# Side-chain swaps in a nanobody against ribonuclease P protein

The starting design is a 113-residue nanobody that rests mainly through its CDR1 loop on the ribonuclease P protein component of Alphaproteobacteria.

Target: MKIIISLKKQHEFLRVKQQGKKLVTKSFIIQACPPLTEDVAVPRFGFIVTKKNGNAVCRNRIKRRFRALIQGYIKKDPHLPPLDYVIISRAGCIEEPFQDLAKMLEWAFKEYKTLFEKKLLKDDKDR

Starting design: EVQLVESGGGVVQPGGSLRLSCVASRIFIPFIDMAWYRQTPGNQRDWLATIEGDGSTKYADSVKGRFTVSRDNAKNTVYLQMNSLRPEDTALYYCRDDDLDYWGQGTLVTVSS

Predicted structure:
């Protein structure tokens, strides 16, 4: 089972939020862009879970649920593009059924596969 | 780009019908409450109908019984079926994501003799 690689530094989160292609679901927003170094061959993940989602216990539970969903997806489909991803939880995320979050994330990862294969992740729209 | 795109507007005679479509781009609309609004020049946008993520629907009194909102989650699309159209239904019709306040550009419906 592959260990999920995390974004660590604030500037990495900010870059993805600024430059990443945004996808929107009921329970989370996800943004992704290619990493700064072209030598990185693995997907990396950051999580933004705000105080609107509850106390520290709730926020840590949300992060744990997303990590489980990502591991489950990669186990089923190991061709996830090697991008920097940031997942931003929305209000009500803690209460969303796990299987519904899985559907939302599956859709999002399929969208990023399409964008990656077509080399559309750094295009100049709306600059 | 994150966007909603409406289509299906046109010119129709009173008593006629039109079906509007709203296709979402980069928004996964299953589970999201989606709504239709309309606007005439110089006026605020009027709410017409909402379809909730669970399929429940609500309508403004002015369109109840004549308009039907529906969704096709496989196509990431919301519809507005408009029957028994009247000249006062002439407007720009907008689709909206109630959660994130995204709006489409609108599709024009003209009801005239």
């Amino acid at each position: 089972m592959k260990i999920i690689i995390s974004l660590k530094k604030q500037h990495e989160f900010l870059r993805v939020k600024q430059q990443g292609k945004k996808l929107v679901t009921k329970s989370f927003i996800i943004q992704a862009c290619p990493p700064l170094t072209e030598d990185v061959a693995v997907p990396r993940f950051g999580f933004i879970v705000t105080k609107k989602n509850g106390n520290a216990v709730c926020r840590n539970r949300i992060k744990r649920r997303f990590r489980a969903l990502i591991q489950g997806y990669i186990k089923k489909d190991p061709h996830l593009p090697p991008l920097d991803y940031v997942i931003i939880s929305r209000a009500g995320c803690i209460e969303e059924p796990f299987q519904d979050l899985a559907k939302m994330l599956e859709w999002a990862f399929k969208e990023y596969k399409t964008l990656f294969e077509k080399k559309l992740l750094k295009d100049d729209k709306d600059r | 780009e994150v966007q909603l795109v409406e289509s299906g507007g046109g010119v129709v005679q009173p008593g006629g019908s039109l079906r509007l479509s709203c296709v979402a781009s980069r928004i996964f609309i299953p589970f999201i409450d989606m709504a239709w609004y309309r606007q005439t020049p110089g006026n605020q946008r009027d709410w017409l109908a909402t379809i909730e993520g669970d399929g429940s629907t609500k309508y403004a009194d002015s369109v109840k019984g004549r308009f039907t909102v529906s969704r096709d989650n496989a196509k990431n699309t919301v519809y507005l079926q408009m029957n028994s159209l009247r000249p006062e239904d002439t407007a720009l019709y907008y689709c909206r994501d109630d959660d994130l306040d995204y709006w489409g550009q609108g599709t024009l419906v003209t009801v005239s003799s």

Numbering runs sequentially along each chain, not by an antibody scheme, and residues are the binder's unless marked as the target's. Arg26 and Phe28 form backbone-to-backbone hydrogen bonds with Val24 in a target strand, while Phe28 and Phe31 lean on a target helix. Framework Val2 and CDR3 Leu100 add packing.

All structures and binding effects here are computed, not measured. Each candidate is compared with the parent, the best design so far, and its swaps are dropped unless it becomes the new parent.

## F28L + D99E

Phe28 packs against target Thr25, Met104 and Trp107, while Asp99 in CDR3 grazes target Arg90. Will these swaps let the binder engage more strongly?

No, far less strongly by prediction, with no reliable pose. Leucine may be a poor substitute for a flat ring, though D99E could contribute.

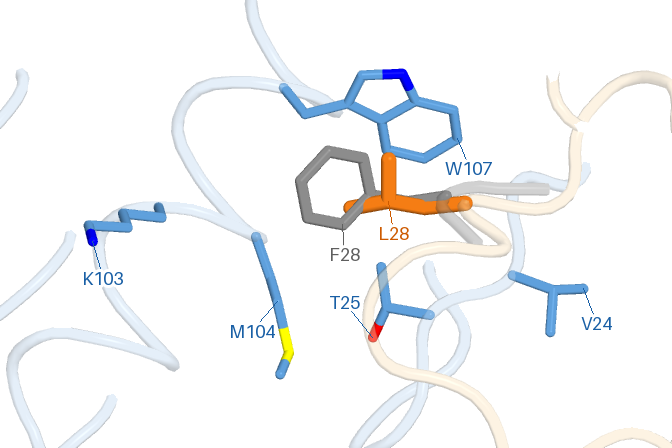
F28L by target Val24, Met104 and Trp107, with the old side chain gray, the new one orange and target residues blue. These views use one predicted model apiece and draw its polar contacts as dashes; a bond that most other predictions lack is treated as absent in the text.

## R26W + F28I

Arg26 rests on target Leu23, near the target's like-charged Lys21, and Phe28 meets the helix. Is binding impaired by this pair?

Yes, the predicted impairment is severe, and the binder cannot be placed with confidence. Tryptophan's bulk or isoleucine's branching might disturb the backbone pairing.

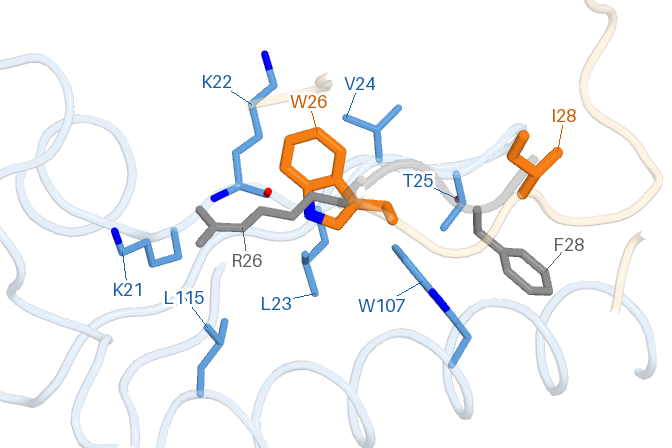
R26W + F28I laid onto the parent's pose, near target Lys21, Leu23 and Trp107.

## I32W + Y102G

Ile32 in CDR1 lies against target Lys26, and Tyr102 in CDR3 brushes target Lys22 and Val24. Is this candidate stronger or weaker than the parent?

Neither: it is predicted to be about on par, so the parent stays. Trp32 only skims target Lys26 and Arg90, and Gly102 makes no lasting contact. Phe28 reaches target Lys103, while target Arg90 trades Leu100 for salt bridges with Asp97 and Asp99. Gains and losses may cancel.

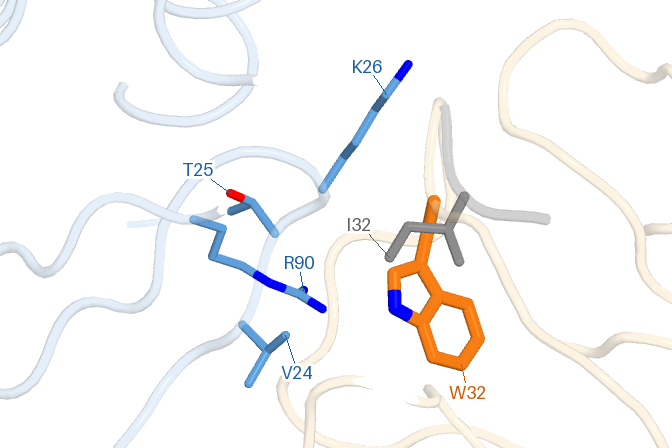
I32W beside target Lys26 and Arg90.

## R26Q + I27S

Arg26 and Ile27 cover target Leu23 and Val24, respectively. Should we worry that these swaps might wreck binding?

Yes, binding is predicted to worsen sharply, and no convincing pose emerges. Small, polar serine probably covers valine poorly, although arginine's loss may also matter.

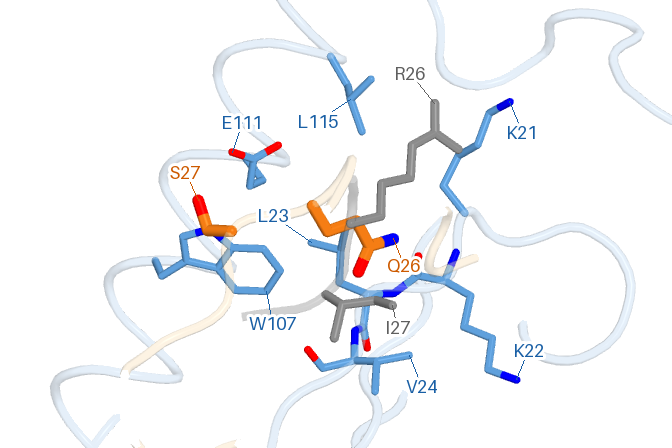
R26Q + I27S laid onto the parent's pose, near target Leu23 and Val24.

## R26E + I32V

Arg26 sits close to target Lys21, and Ile32 touches target Lys26. Will glutamate and valine strengthen engagement?

No, modelled engagement is far weaker, with no dependable pose. Any attraction between glutamate and lysine is apparently outweighed, perhaps because both shorter side chains pack less well.

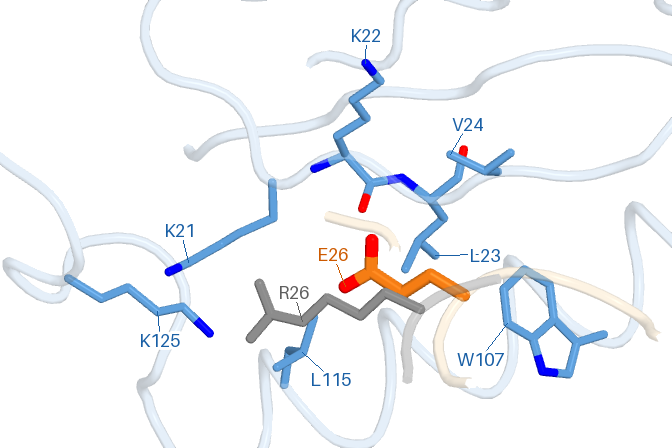
R26E laid onto the parent's pose, near target Lys21 and Leu23.

## R26G + F28M

Arg26 and Phe28 both hydrogen-bond to target Val24. Does binding suffer when they become glycine and methionine?

Yes, it is predicted to suffer greatly, leaving the pose uncertain. Backbone bonds depend on loop shape, which flexible glycine may loosen, and methionine lacks the ring that meets the helix.

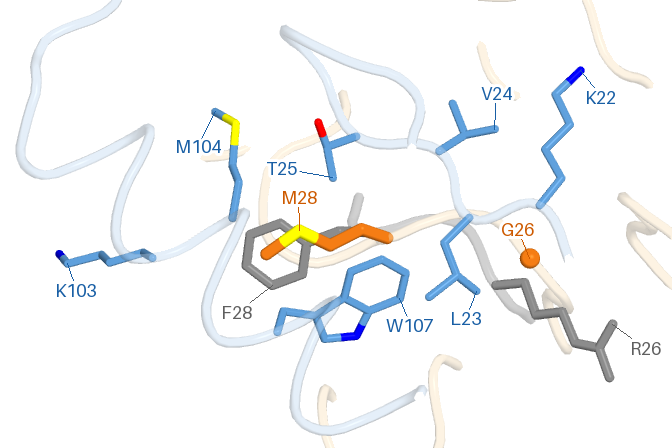
R26G + F28M near target Leu23, Val24, Met104 and Trp107.

## F28Y + I32L

Phe28 contacts target Thr25, Met104 and Trp107, and Ile32 contacts target Lys26. Do these swaps make a stronger or weaker binder?

Much stronger by prediction, and this becomes the parent. Tyr28 keeps the backbone bond and helix packing, and touches target Lys103 instead of Thr25. Leu32 stays on target Lys26, while Val2 leaves target Lys22 and Leu100 leaves target Val24. A retained ring with a polar tip may suit this partly charged surface, but leucine's shape could equally be helping.

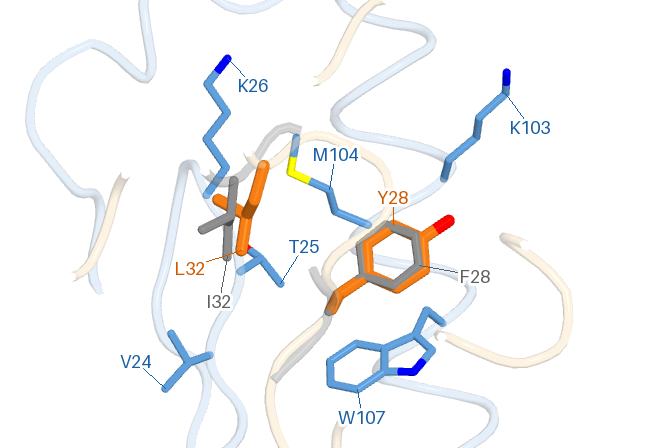
F28Y + I32L beside target Lys26, Lys103, Met104 and Trp107.

## D54G + D99T

Neither Asp54 in CDR2 nor Asp99 steadily touches the target in this parent. Is replacing them cause for concern?

No, predicted binding improves, and both swaps join the parent. Gly54 and Thr99 also stay clear of the target, so contacts do not explain the gain.

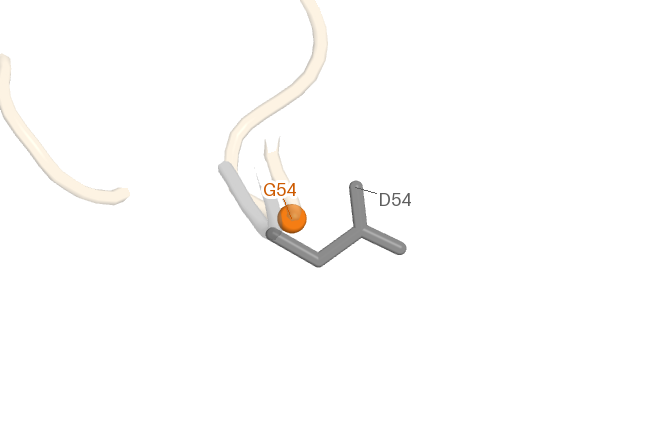
D54G, with no target residue close enough to draw.

## I27S + F31R

Ile27 covers target Val24, while Phe31 nestles among target Lys26, Asp100, Lys103 and Met104. Will serine and arginine tighten the hold?

No, the computed hold is far weaker, with no trustworthy pose. Arginine could pair with the aspartate, but it puts positive charge near lysines and sacrifices ring packing. Serine is again a suspect too.

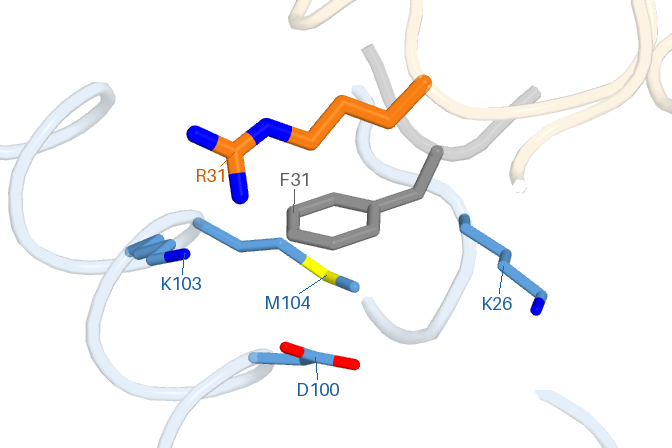
F31R laid onto the parent's pose, among target Lys26, Asp100, Lys103 and Met104.

## Y28F + L100G

Tyr28 now rests on target Met104 and Trp107, and Leu100 on target Arg90. Is binding impaired by trimming both?

Yes, it is predicted to be impaired. Phe28 keeps tyrosine's contacts and adds target Thr25, Val2 regains target Lys22, and Tyr102 meets target Val24. Gly100, however, loses touch with the target. That lost packing or the missing hydroxyl could be responsible.

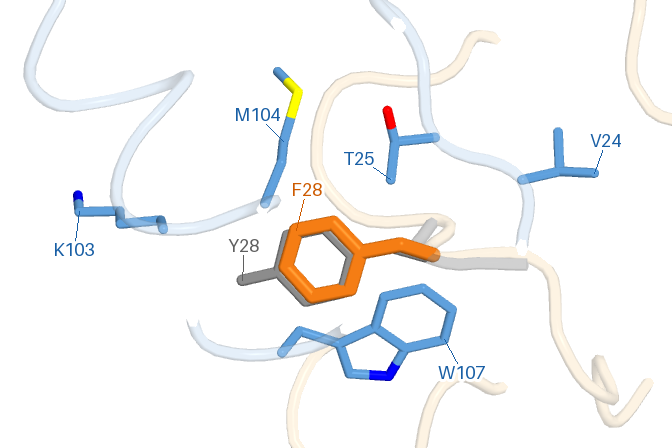
Y28F near target Thr25, Met104 and Trp107.

## Y28F + L100I

Again Tyr28 starts on the helix and Leu100 on target Arg90. With phenylalanine and isoleucine, is the binder stronger or weaker?

Much weaker, as modelled. Phe28 adds target Thr25 and Lys103, and Val2 regains target Lys22. Ile100 sits on target Val24 instead of Arg90, and Ile27 loses its contact with that valine. Only position 100 differs from the previous candidate, suggesting that isoleucine is less welcome than glycine, perhaps because it displaces Ile27.

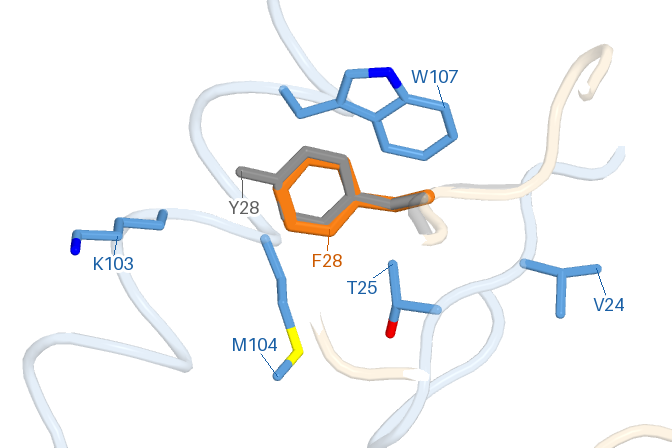
Y28F near target Lys103, Met104 and Trp107.

## Y28F + T99D

Tyr28 touches target Met104 and Trp107, while Thr99 has no stable partner. Should restoring their starting residues worry us?

Yes, binding is expected to worsen. Phe28 makes the same contacts and Asp99 gains none, so contacts offer no explanation. Still, every candidate reverting to Phe28 fares worse, which is consistent with a useful hydroxyl without isolating it.

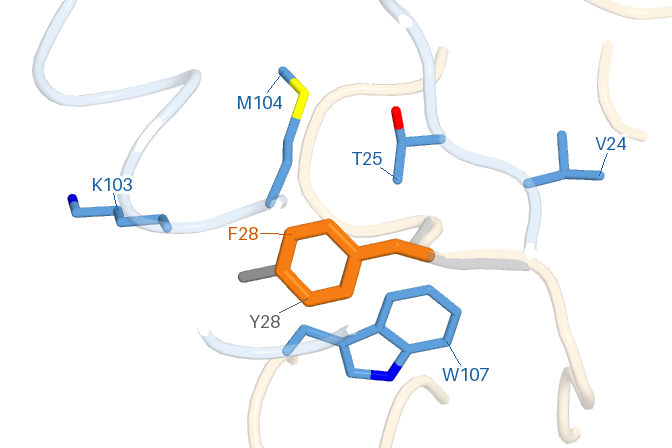
Y28F near target Val24, Met104 and Trp107.

## R26N + I27F

Arg26 lies on target Leu23 near Lys21, and Ile27 on target Val24. Will these swaps help the binder engage?

No, predicted engagement is weaker. The packing partners and backbone bond persist, the like-charge pairing disappears, and Tyr28 adds target Thr25. The contacts reveal no clear cause, though the new shapes may fit the strand less snugly.

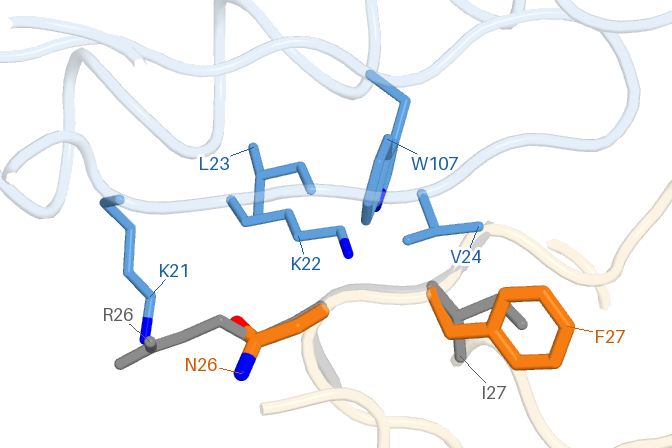
R26N + I27F beside target Lys21, Leu23 and Val24.

## I27Y + Y28I

Ile27 meets target Val24, and Tyr28 meets target Met104 and Trp107. Does exchanging them harm binding?

Yes, the predicted harm is large, and no clear pose is found. The loop's composition is unchanged, so the ring's location likely matters.

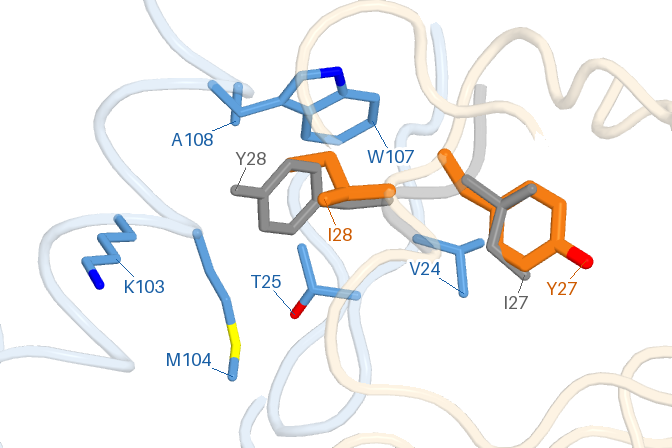
I27Y + Y28I laid onto the parent's pose, near target Val24, Met104 and Trp107.

## E52T + G53S

Glu52 and Gly53 in CDR2 make no persistent target contact. Does swapping them give a stronger or weaker binder?

A stronger one by prediction, and it becomes the parent. Thr52 and Ser53 gain no contacts that explain this, so an indirect effect of charge or loop shape is possible.

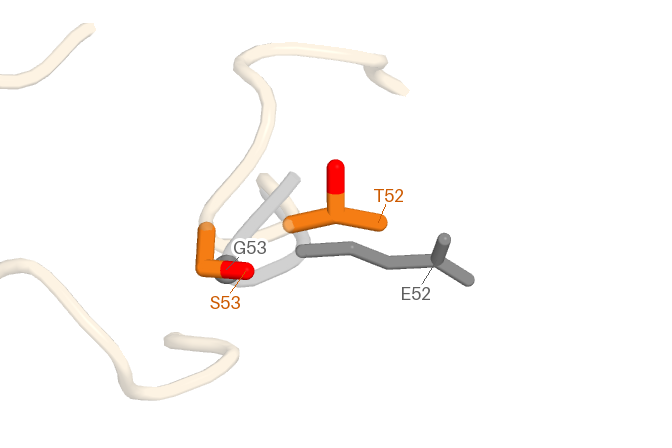
E52T + G53S, with no target residue near enough to show.

## R26F + I27F

Arg26 and Ile27 line the target strand at Leu23 and Val24. Should we be wary of putting rings at both positions?

Yes, predicted binding declines. Phe26 keeps the backbone bond and packs against target Lys21, Leu23 and Leu115, while Phe27 stays on target Val24. Wider contact need not mean a better fit. Both candidates with Phe27 fall behind, but both also lack Arg26.

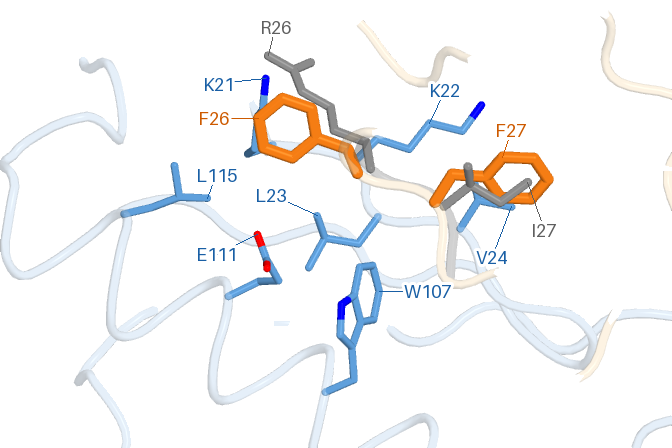
R26F + I27F beside target Lys21, Leu23, Val24 and Leu115.

## Y28L + L32I

Tyr28 leans on target Met104 and Trp107, and Leu32 on target Lys26. Will these swaps make the binder grip more strongly?

No, the predicted grip is far weaker, and its placement is unreliable. CDR1 now matches the first candidate's, again pointing to the missing ring.

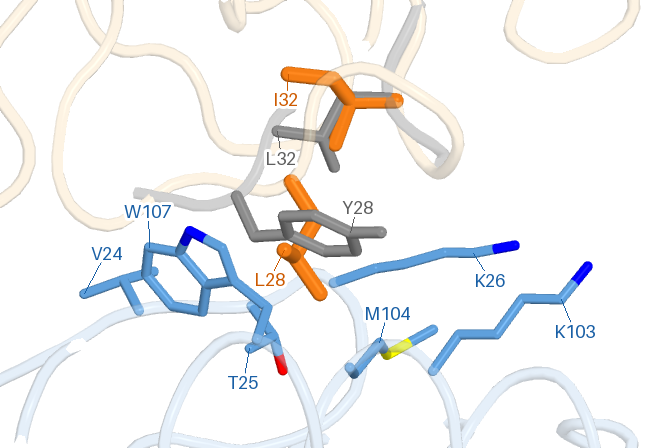
Y28L + L32I laid onto the parent's pose, near target Lys26, Met104 and Trp107.

## What this target wants

The best design carries F28Y + I32L + E52T + G53S + D54G + D99T. It is predicted to bind far better than the start, with a confidently modelled interface.

Final design: EVQLVESGGGVVQPGGSLRLSCVASRIYIPFLDMAWYRQTPGNQRDWLATITSGGSTKYADSVKGRFTVSRDNAKNTVYLQMNSLRPEDTALYYCRDDTLDYWGQGTLVTVSS

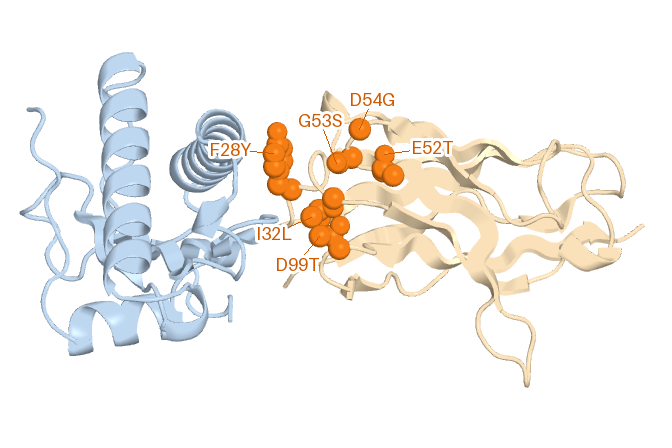
The final complex, with the target pale blue, the binder pale orange and side chains that differ from the start as orange spheres.

The predictions favor a CDR1 whose backbone pairs with target Val24 at positions 26 and 28. They favor an aromatic ring at 28 against target Met104 and Trp107, best as tyrosine combined with Leu32 on target Lys26. They also support keeping long Arg26 on target Leu23 despite the nearby like charge, aliphatic Ile27 on target Val24, aromatic Phe31 on the helix and Leu100 on target Arg90. Outside the contact patch, they prefer small, uncharged residues at 52 to 54 and 99.

They disfavor nonaromatic residues at 28, serine or rings at 27, arginine at 31, and glycine or isoleucine at 100. Because the swaps come in pairs, most of these single-position preferences remain inferences.